The target is a malectin-like domain-containing protein from the Brassicaceae, and the binder is a nanobody, numbered sequentially along its chain. All structures and binding effects described here are computed, and none has been tested by experiment.

Target sequence: MAVSPLIKFFCLINAKTAMIPTNASQTLNLDWILNNITAQSYIYMHFAEIQNLEANQIREFNITYNGGLLWYDFFRPSKLSTTIIYNPRAVSSPDGKFNFTFTVTGNSSLPPLINGLEIYSLGFFTA

Starting nanobody: DVQLVESGGGLVQPGGSLRLSCAASESIASLNRVAWYRQGPGEQRELVAVITSDGTITYADSVKGRFTISRDNAKNMVYLLMSNLRPEDTAVYYCNRAAIGPWGQGTQVTVSS

In silico complex, binder last:
Amino acid sequence: MAVSPLIKFFCLINAKTAMIPTNASQTLNLDWILNNITAQSYIYMHFAEIQNLEANQIREFNITYNGGLLWYDFFRPSKLSTTIIYNPRAVSSPDGKFNFTFTVTGNSSLPPLINGLEIYSLGFFTA
Amino acid sequence: DVQLVESGGGLVQPGGSLRLSCAASESIASLNRVAWYRQGPGEQRELVAVITSDGTITYADSVKGRFTISRDNAKNMVYLLMSNLRPEDTAVYYCNRAAIGPWGQGTQVTVSS
Repeated sequence: MAVSPLIKFFCLINAKTAMIPTNASQTLNLDWILNNITAQSYIYMHFAEIQNLEANQIREFNITYNGGLLWYDFFRPSKLSTTIIYNPRAVSSPDGKFNFTFTVTGNSSLPPLINGLEIYSLGFFTA
Repeated sequence: DVQLVESGGGLVQPGGSLRLSCAASESIASLNRVAWYRQGPGEQRELVAVITSDGTITYADSVKGRFTISRDNAKNMVYLLMSNLRPEDTAVYYCNRAAIGPWGQGTQVTVSS
């Protein structure tokens, strides 16, 4: 575990595009592994609606991680601006592995999406 | 970040009604959604009701037809009107904009004869 806080940039994704699952799955999965399994992380997920929704179309999904721990539920991306969902307190995983699952709710007619992902780890650096 | 504060809990008899309030420190129109959760003694926190930014409402099956979530954007308030209360509705009730937290102190609802 880091002795002092230091933010590292692991991944920066442009929010102008989105990852979505194939039509058949209705589920999006993101996985990564940190080399330092004791590292505390802040995870910033960027969401924006990329299409004009018809009146009968709803995109709504839950976000869970690491065996079903709830991250966010009933989320709807906005066309007007990017929404950033992040953890208010640093998180870690016993094996350094993070598995995020994005699953539509019963209200949804569209699959989940994510437009960007930033991962910051607290670590100790020596010059 | 927007702070949400719960209030309006109390002691009520079975079959009674109670309205909980969730006061926001900033405009609730900017929130993606607001949800009510509850946690009974020795139980895990469970979802009760959700209202999204476009006004779409979802209820847990255990409260459908008895509870009503609503919001007042002008007052920055989200409400949970609880009717026909049962002893199993006894819990600490929380309102939250993100399931990951942070969580407030909540408001205690006790349904007892």

The nanobody sits against the target's L70–D73 strand and neighboring loops. CDR3 runs beside the strand and reaches target P88, while CDR1 touches Y72 and D73 and the following loop. Binder L47, V50 and T58 gather around target F74, framework Y37 hydrogen-bonds to D73, and CDR2 meets R76. This design is the first baseline, the running best against which each round is compared.

The first round swaps I100E in CDR3. The isoleucine packs against target W71, N87 and P88 and pairs its backbone with W71. Predicted affinity falls sharply. The variant has no reliable pose, but a charge is probably costly beside these largely nonpolar surfaces.

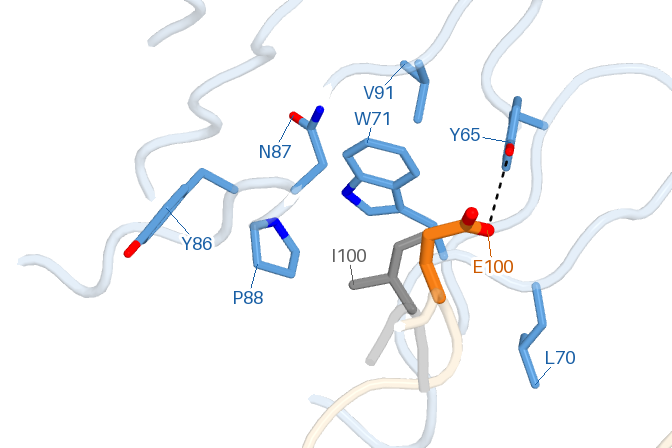
I100E near target W71, N87 and P88, with the old side chain gray, the new one orange and target residues blue. In every panel, a dashed line is a polar contact in that particular model; only those that persist from model to model count as bonds in the text.

Next, I100L is paired with N32G in CDR1, where the asparagine rests on target F75 and hydrogen-bonds to the R76 backbone. Computed binding goes far down, and the complex cannot be modeled with confidence. The missing amide, the altered branching or both could be responsible.

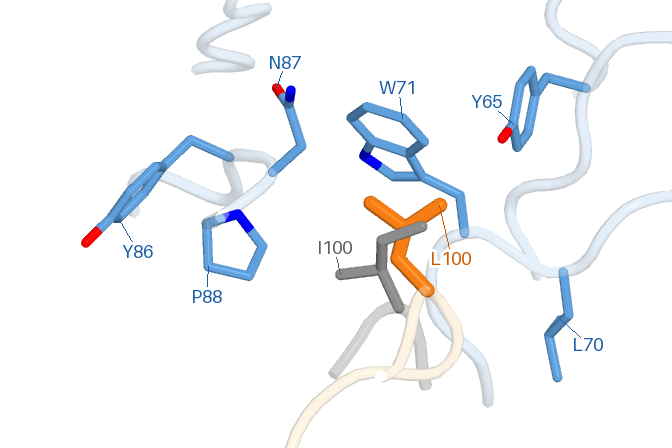
I100L beside target W71, N87 and P88.

D54E lengthens a CDR2 side chain that forms a salt bridge with target R76. Predicted binding is reduced. No dependable pose emerges to explain why, although the charge is preserved.

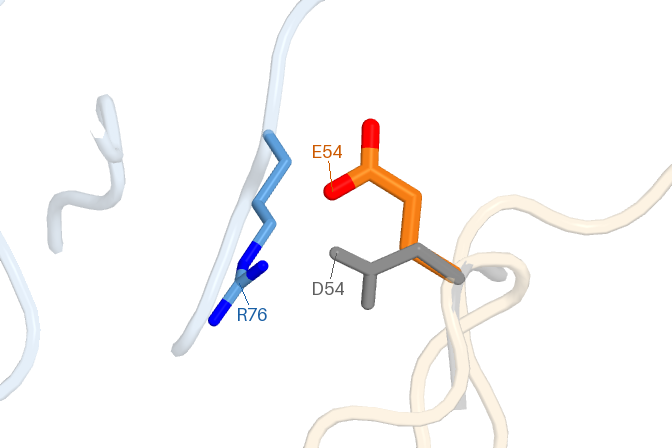
D54E and target R76, with the variant laid onto the earlier pose.

A98V enlarges a CDR3 residue lying against target Y72. The result is a predicted loss, with the binder's placement uncertain. A branched side chain may be too bulky so near the strand.

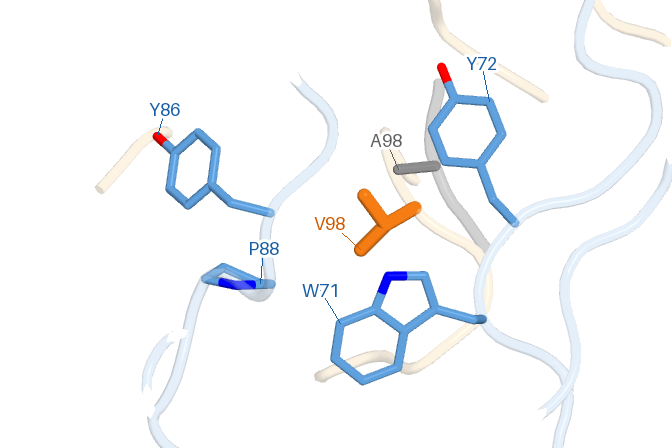
A98V near target W71 and Y72.

The next round combines R33K, T52Q and D54E. Binder R33 packs on target Y72 and holds D73 by a salt bridge and a hydrogen bond to its backbone. T52 only grazes E60, F74 and R76, and D54 pairs with R76. Predicted affinity rises, and all three swaps enter the baseline. K33 and E54 keep their predecessors' contacts, while Q52 hydrogen-bonds to E60 and the F74 backbone and packs on R76. Binder Y37 also settles against D73. Glutamine's reach plausibly helps, though this round cannot divide the credit.

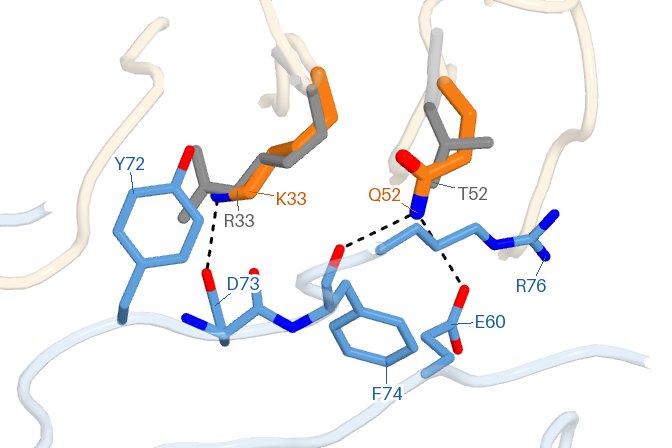
R33K and T52Q with target E60, Y72, D73, F74 and R76.

I100R and G101L change the isoleucine on target W71 and a glycine that skims P88. They are predicted to diminish binding greatly, leaving no trustworthy pose. Burying a charge or stiffening the loop could each be costly.

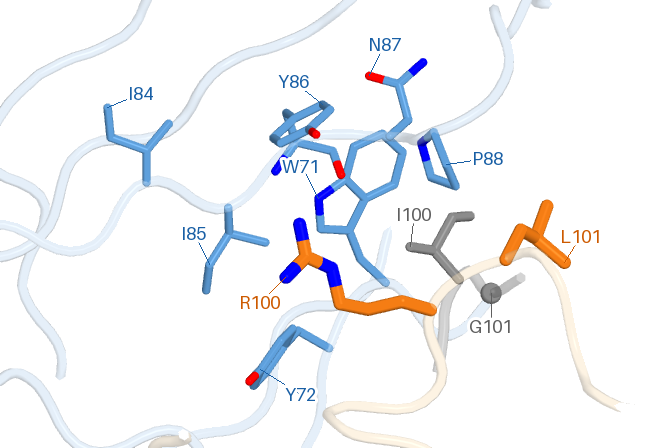
I100R and G101L near target W71 and Y86–P88, with the variant laid onto the earlier pose.

Q52N shortens the side chain linking target E60, F74 and R76. Computed binding goes down. Asparagine merely brushes R76, and a new backbone bond between binder A99 and target W71 does not compensate. The shorter amide apparently cannot reach its partners.

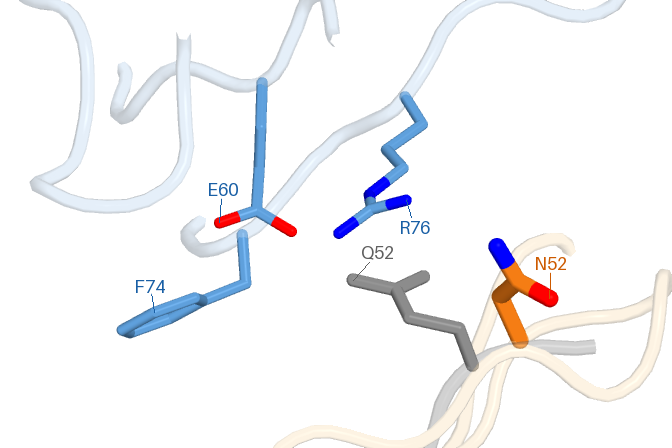
Q52N among target E60, F74 and R76.

T58I and A99Q come together. The CDR2 threonine packs on target F74 and hydrogen-bonds to N107, and the CDR3 alanine touches L70. A large predicted loss follows, without a convincing pose. Isoleucine lacks the hydroxyl and glutamine brings polarity to a leucine contact, but their effects cannot be separated.

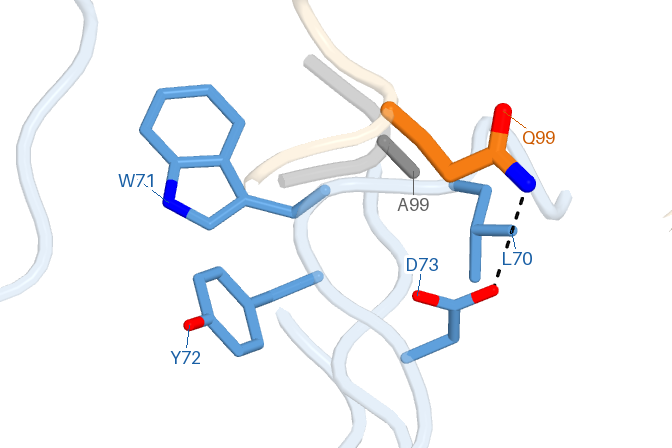
A99Q beside target L70–D73.

T56S removes a methyl group from a CDR2 residue that, in this baseline, simply packs on target R76. Predicted binding is improved, and the swap is kept. Serine hydrogen-bonds to R76, perhaps because a smaller side chain settles more easily beside the arginine.

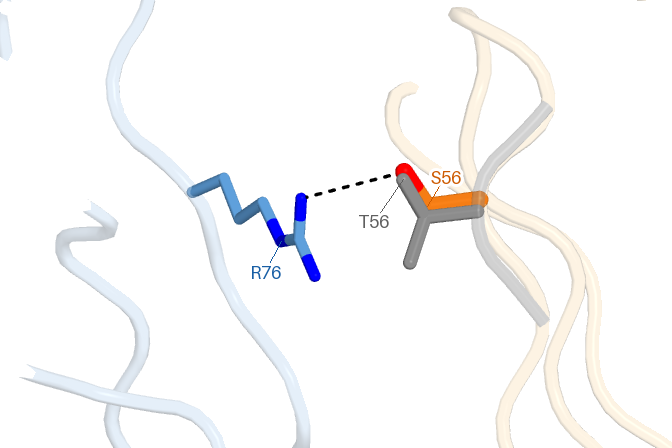
T56S beside target R76.

N32G is now paired with T58N, changing the residues that meet target F75 and R76, and F74 and N107, respectively. Predicted affinity falls. N58 reproduces the threonine's contacts, but G32 has no lasting contact and binder S56 loses its bond to R76. This points toward the glycine without proving it responsible.

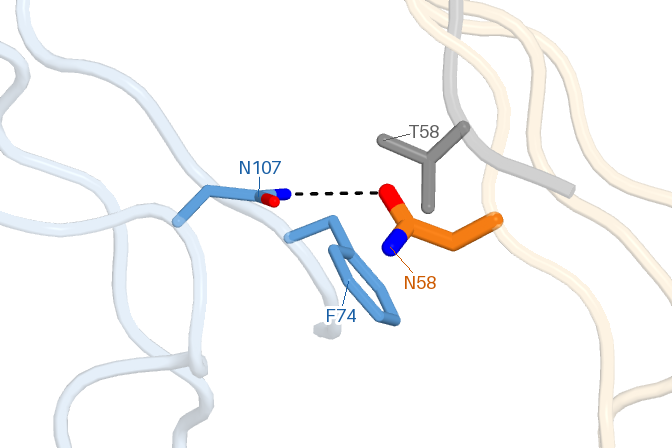
T58N with target F74 and N107.

P102D replaces a CDR3 proline resting on target P88. The swap is predicted to boost binding and joins the baseline. Aspartate forms a salt bridge with target R89. Binder N32 gains a hydrogen bond to Y72 and A99 a backbone bond to W71, while I100 leaves P88. Charge pairing likely helps, possibly along with a freer backbone.

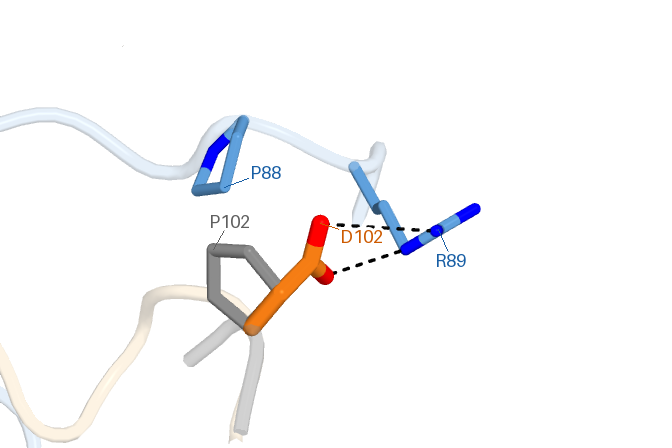
P102D near target P88 and R89.

Another round combines Q52N, I100G and G101S. Q52 links target E60, F74 and R76, I100 now packs on Y65, W71 and N87, and G101 lies at the edge of P88. Computed binding drops steeply, and no pose is reliable. Q52N was already unfavorable alone, and removing the isoleucine side chain probably adds to the cost.

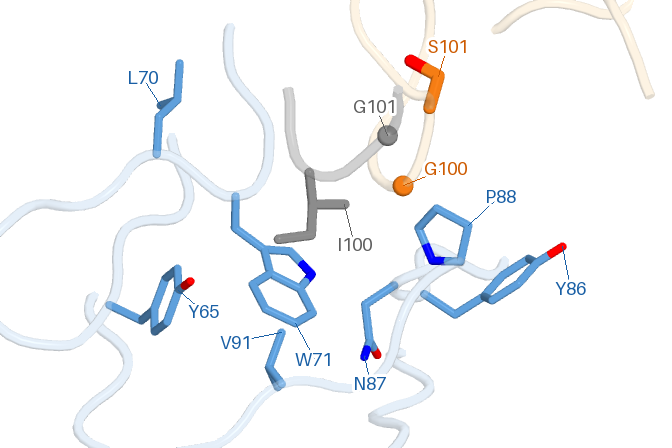
I100G and G101S near target Y65, W71, N87 and P88, with the variant laid onto the earlier pose.

Q52W and S56Y put aromatic rings in place of the glutamine bonded to target E60 and F74 and the serine bonded to R76. Predicted binding is reduced. W52 only packs on F74, and Y56 finds no stable partner. Binder K33, A98 and A99 gain contacts with Y72 or D73, but N32 lets go of F75 and R76, and K33 loses its salt bridge. The added bulk seems to shift the binder.

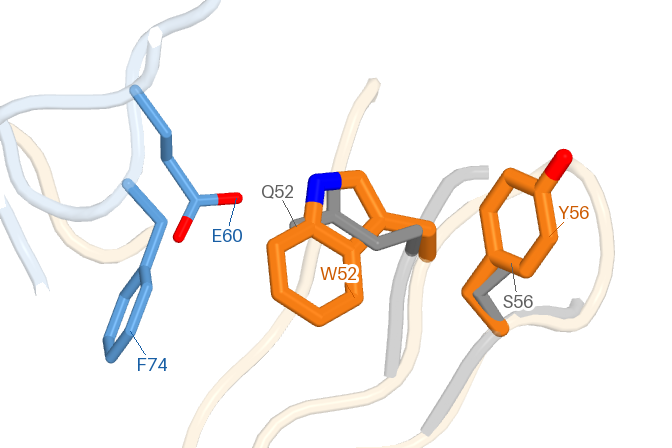
Q52W and S56Y with target E60 and F74, the old binder laid onto the new pose.

S56G and R97Y replace the serine bonded to target R76 and a CDR3 arginine whose backbone bonds to Y72. Together they bring a predicted gain and become the baseline. Y97 keeps the backbone bond and G56 scarcely meets R76, while binder N32 loses its bond to Y72 and E54 its salt bridge. The contacts do not explain the gain, and neither swap is isolated.

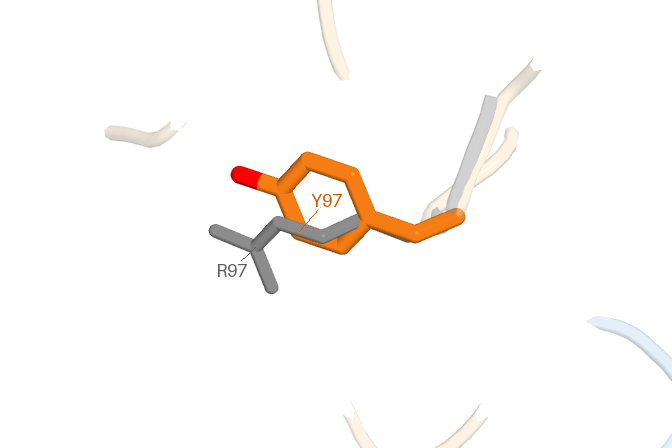
R97Y, with no target residue close enough to be drawn.

N32Y and A99M enlarge the asparagine at target F75 and R76 and the alanine at L70. Predicted affinity falls a long way. M99 packs on L70, W71 and Y72 and pairs its backbone with W71, but Y32 abandons the asparagine's partners for T83. Losing that CDR1 hold may be the cause, though methionine could contribute.

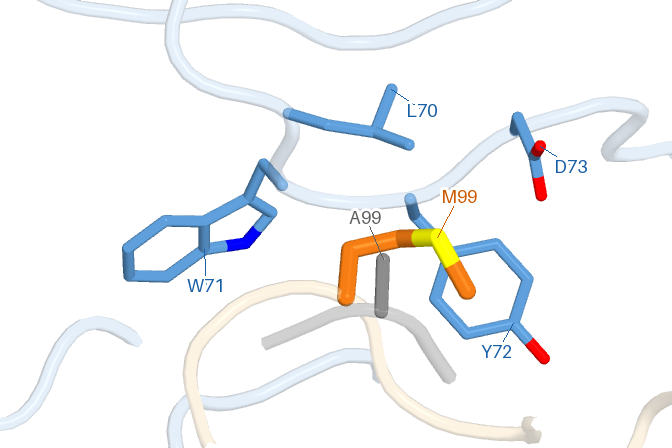
A99M against target L70–D73.

I100F replaces the isoleucine packed on target W71 and N87. Computed binding goes down. Phenylalanine retains those contacts and the backbone bond, and also reaches Y65, P88 and V91. Wider contact evidently need not mean a better fit, and this site may favor isoleucine's shape.

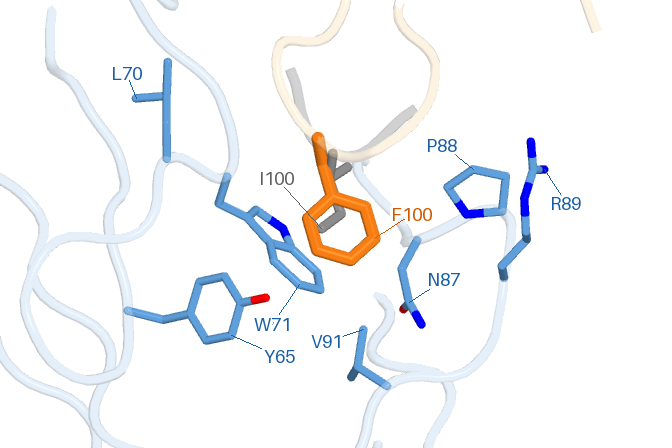
I100F among target Y65, W71, N87, P88 and V91.

K33R restores arginine where lysine packs on target Y72 and binds D73. This gives a predicted loss. Arginine makes the same contacts, so they do not reveal why lysine is favored here.

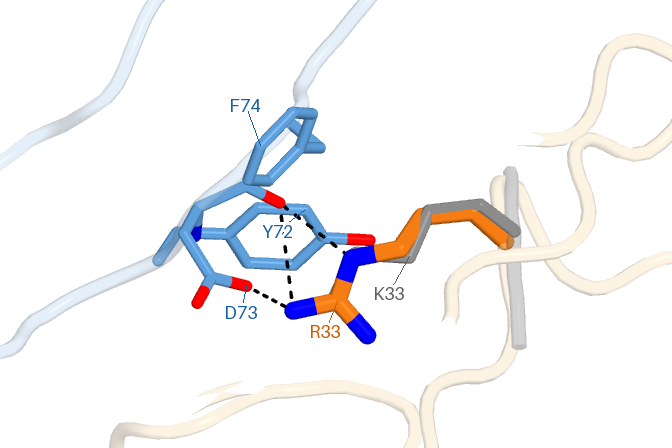
K33R with target Y72, D73 and F74.

The best design is therefore the baseline reached with S56G and R97Y. Relative to the start it carries R33K, T52Q, D54E, T56G, R97Y and P102D. Its predicted binding is greatly improved, and its interface is modeled with confidence.

Final nanobody: DVQLVESGGGLVQPGGSLRLSCAASESIASLNKVAWYRQGPGEQRELVAVIQSEGGITYADSVKGRFTISRDNAKNMVYLLMSNLRPEDTAVYYCNYAAIGDWGQGTQVTVSS

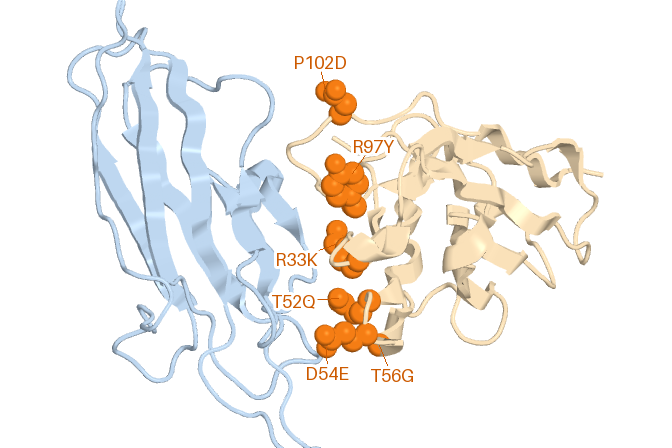
The final complex, with the target pale blue, the binder pale orange and side chains that differ from the start as orange spheres.

For this target, the predictions favor a CDR3 that follows the L70–D73 strand closely, with backbone bonds from binder positions 97 and 100, alanine at 98 and isoleucine at 100. Alanine also stays at 99, though its replacements were never tried alone. Complementary charges suit the site, with binder K33 facing target D73 and binder D102 facing R89. In CDR2, glutamine at 52 has the reach to link target E60 and the F74 backbone, and a small residue suits position 56. Binder N32 holds target F75 and R76, Y37 meets D73, and L47, V50 and T58 surround F74.

The predictions disfavor charge or an aromatic ring at 100, branching at 98 and a shorter amide at 52. Combinations that replace N32 or add bulk at 52 and 56 also fare poorly. Side-chain length and shape appear to matter more than simply touching more of the target.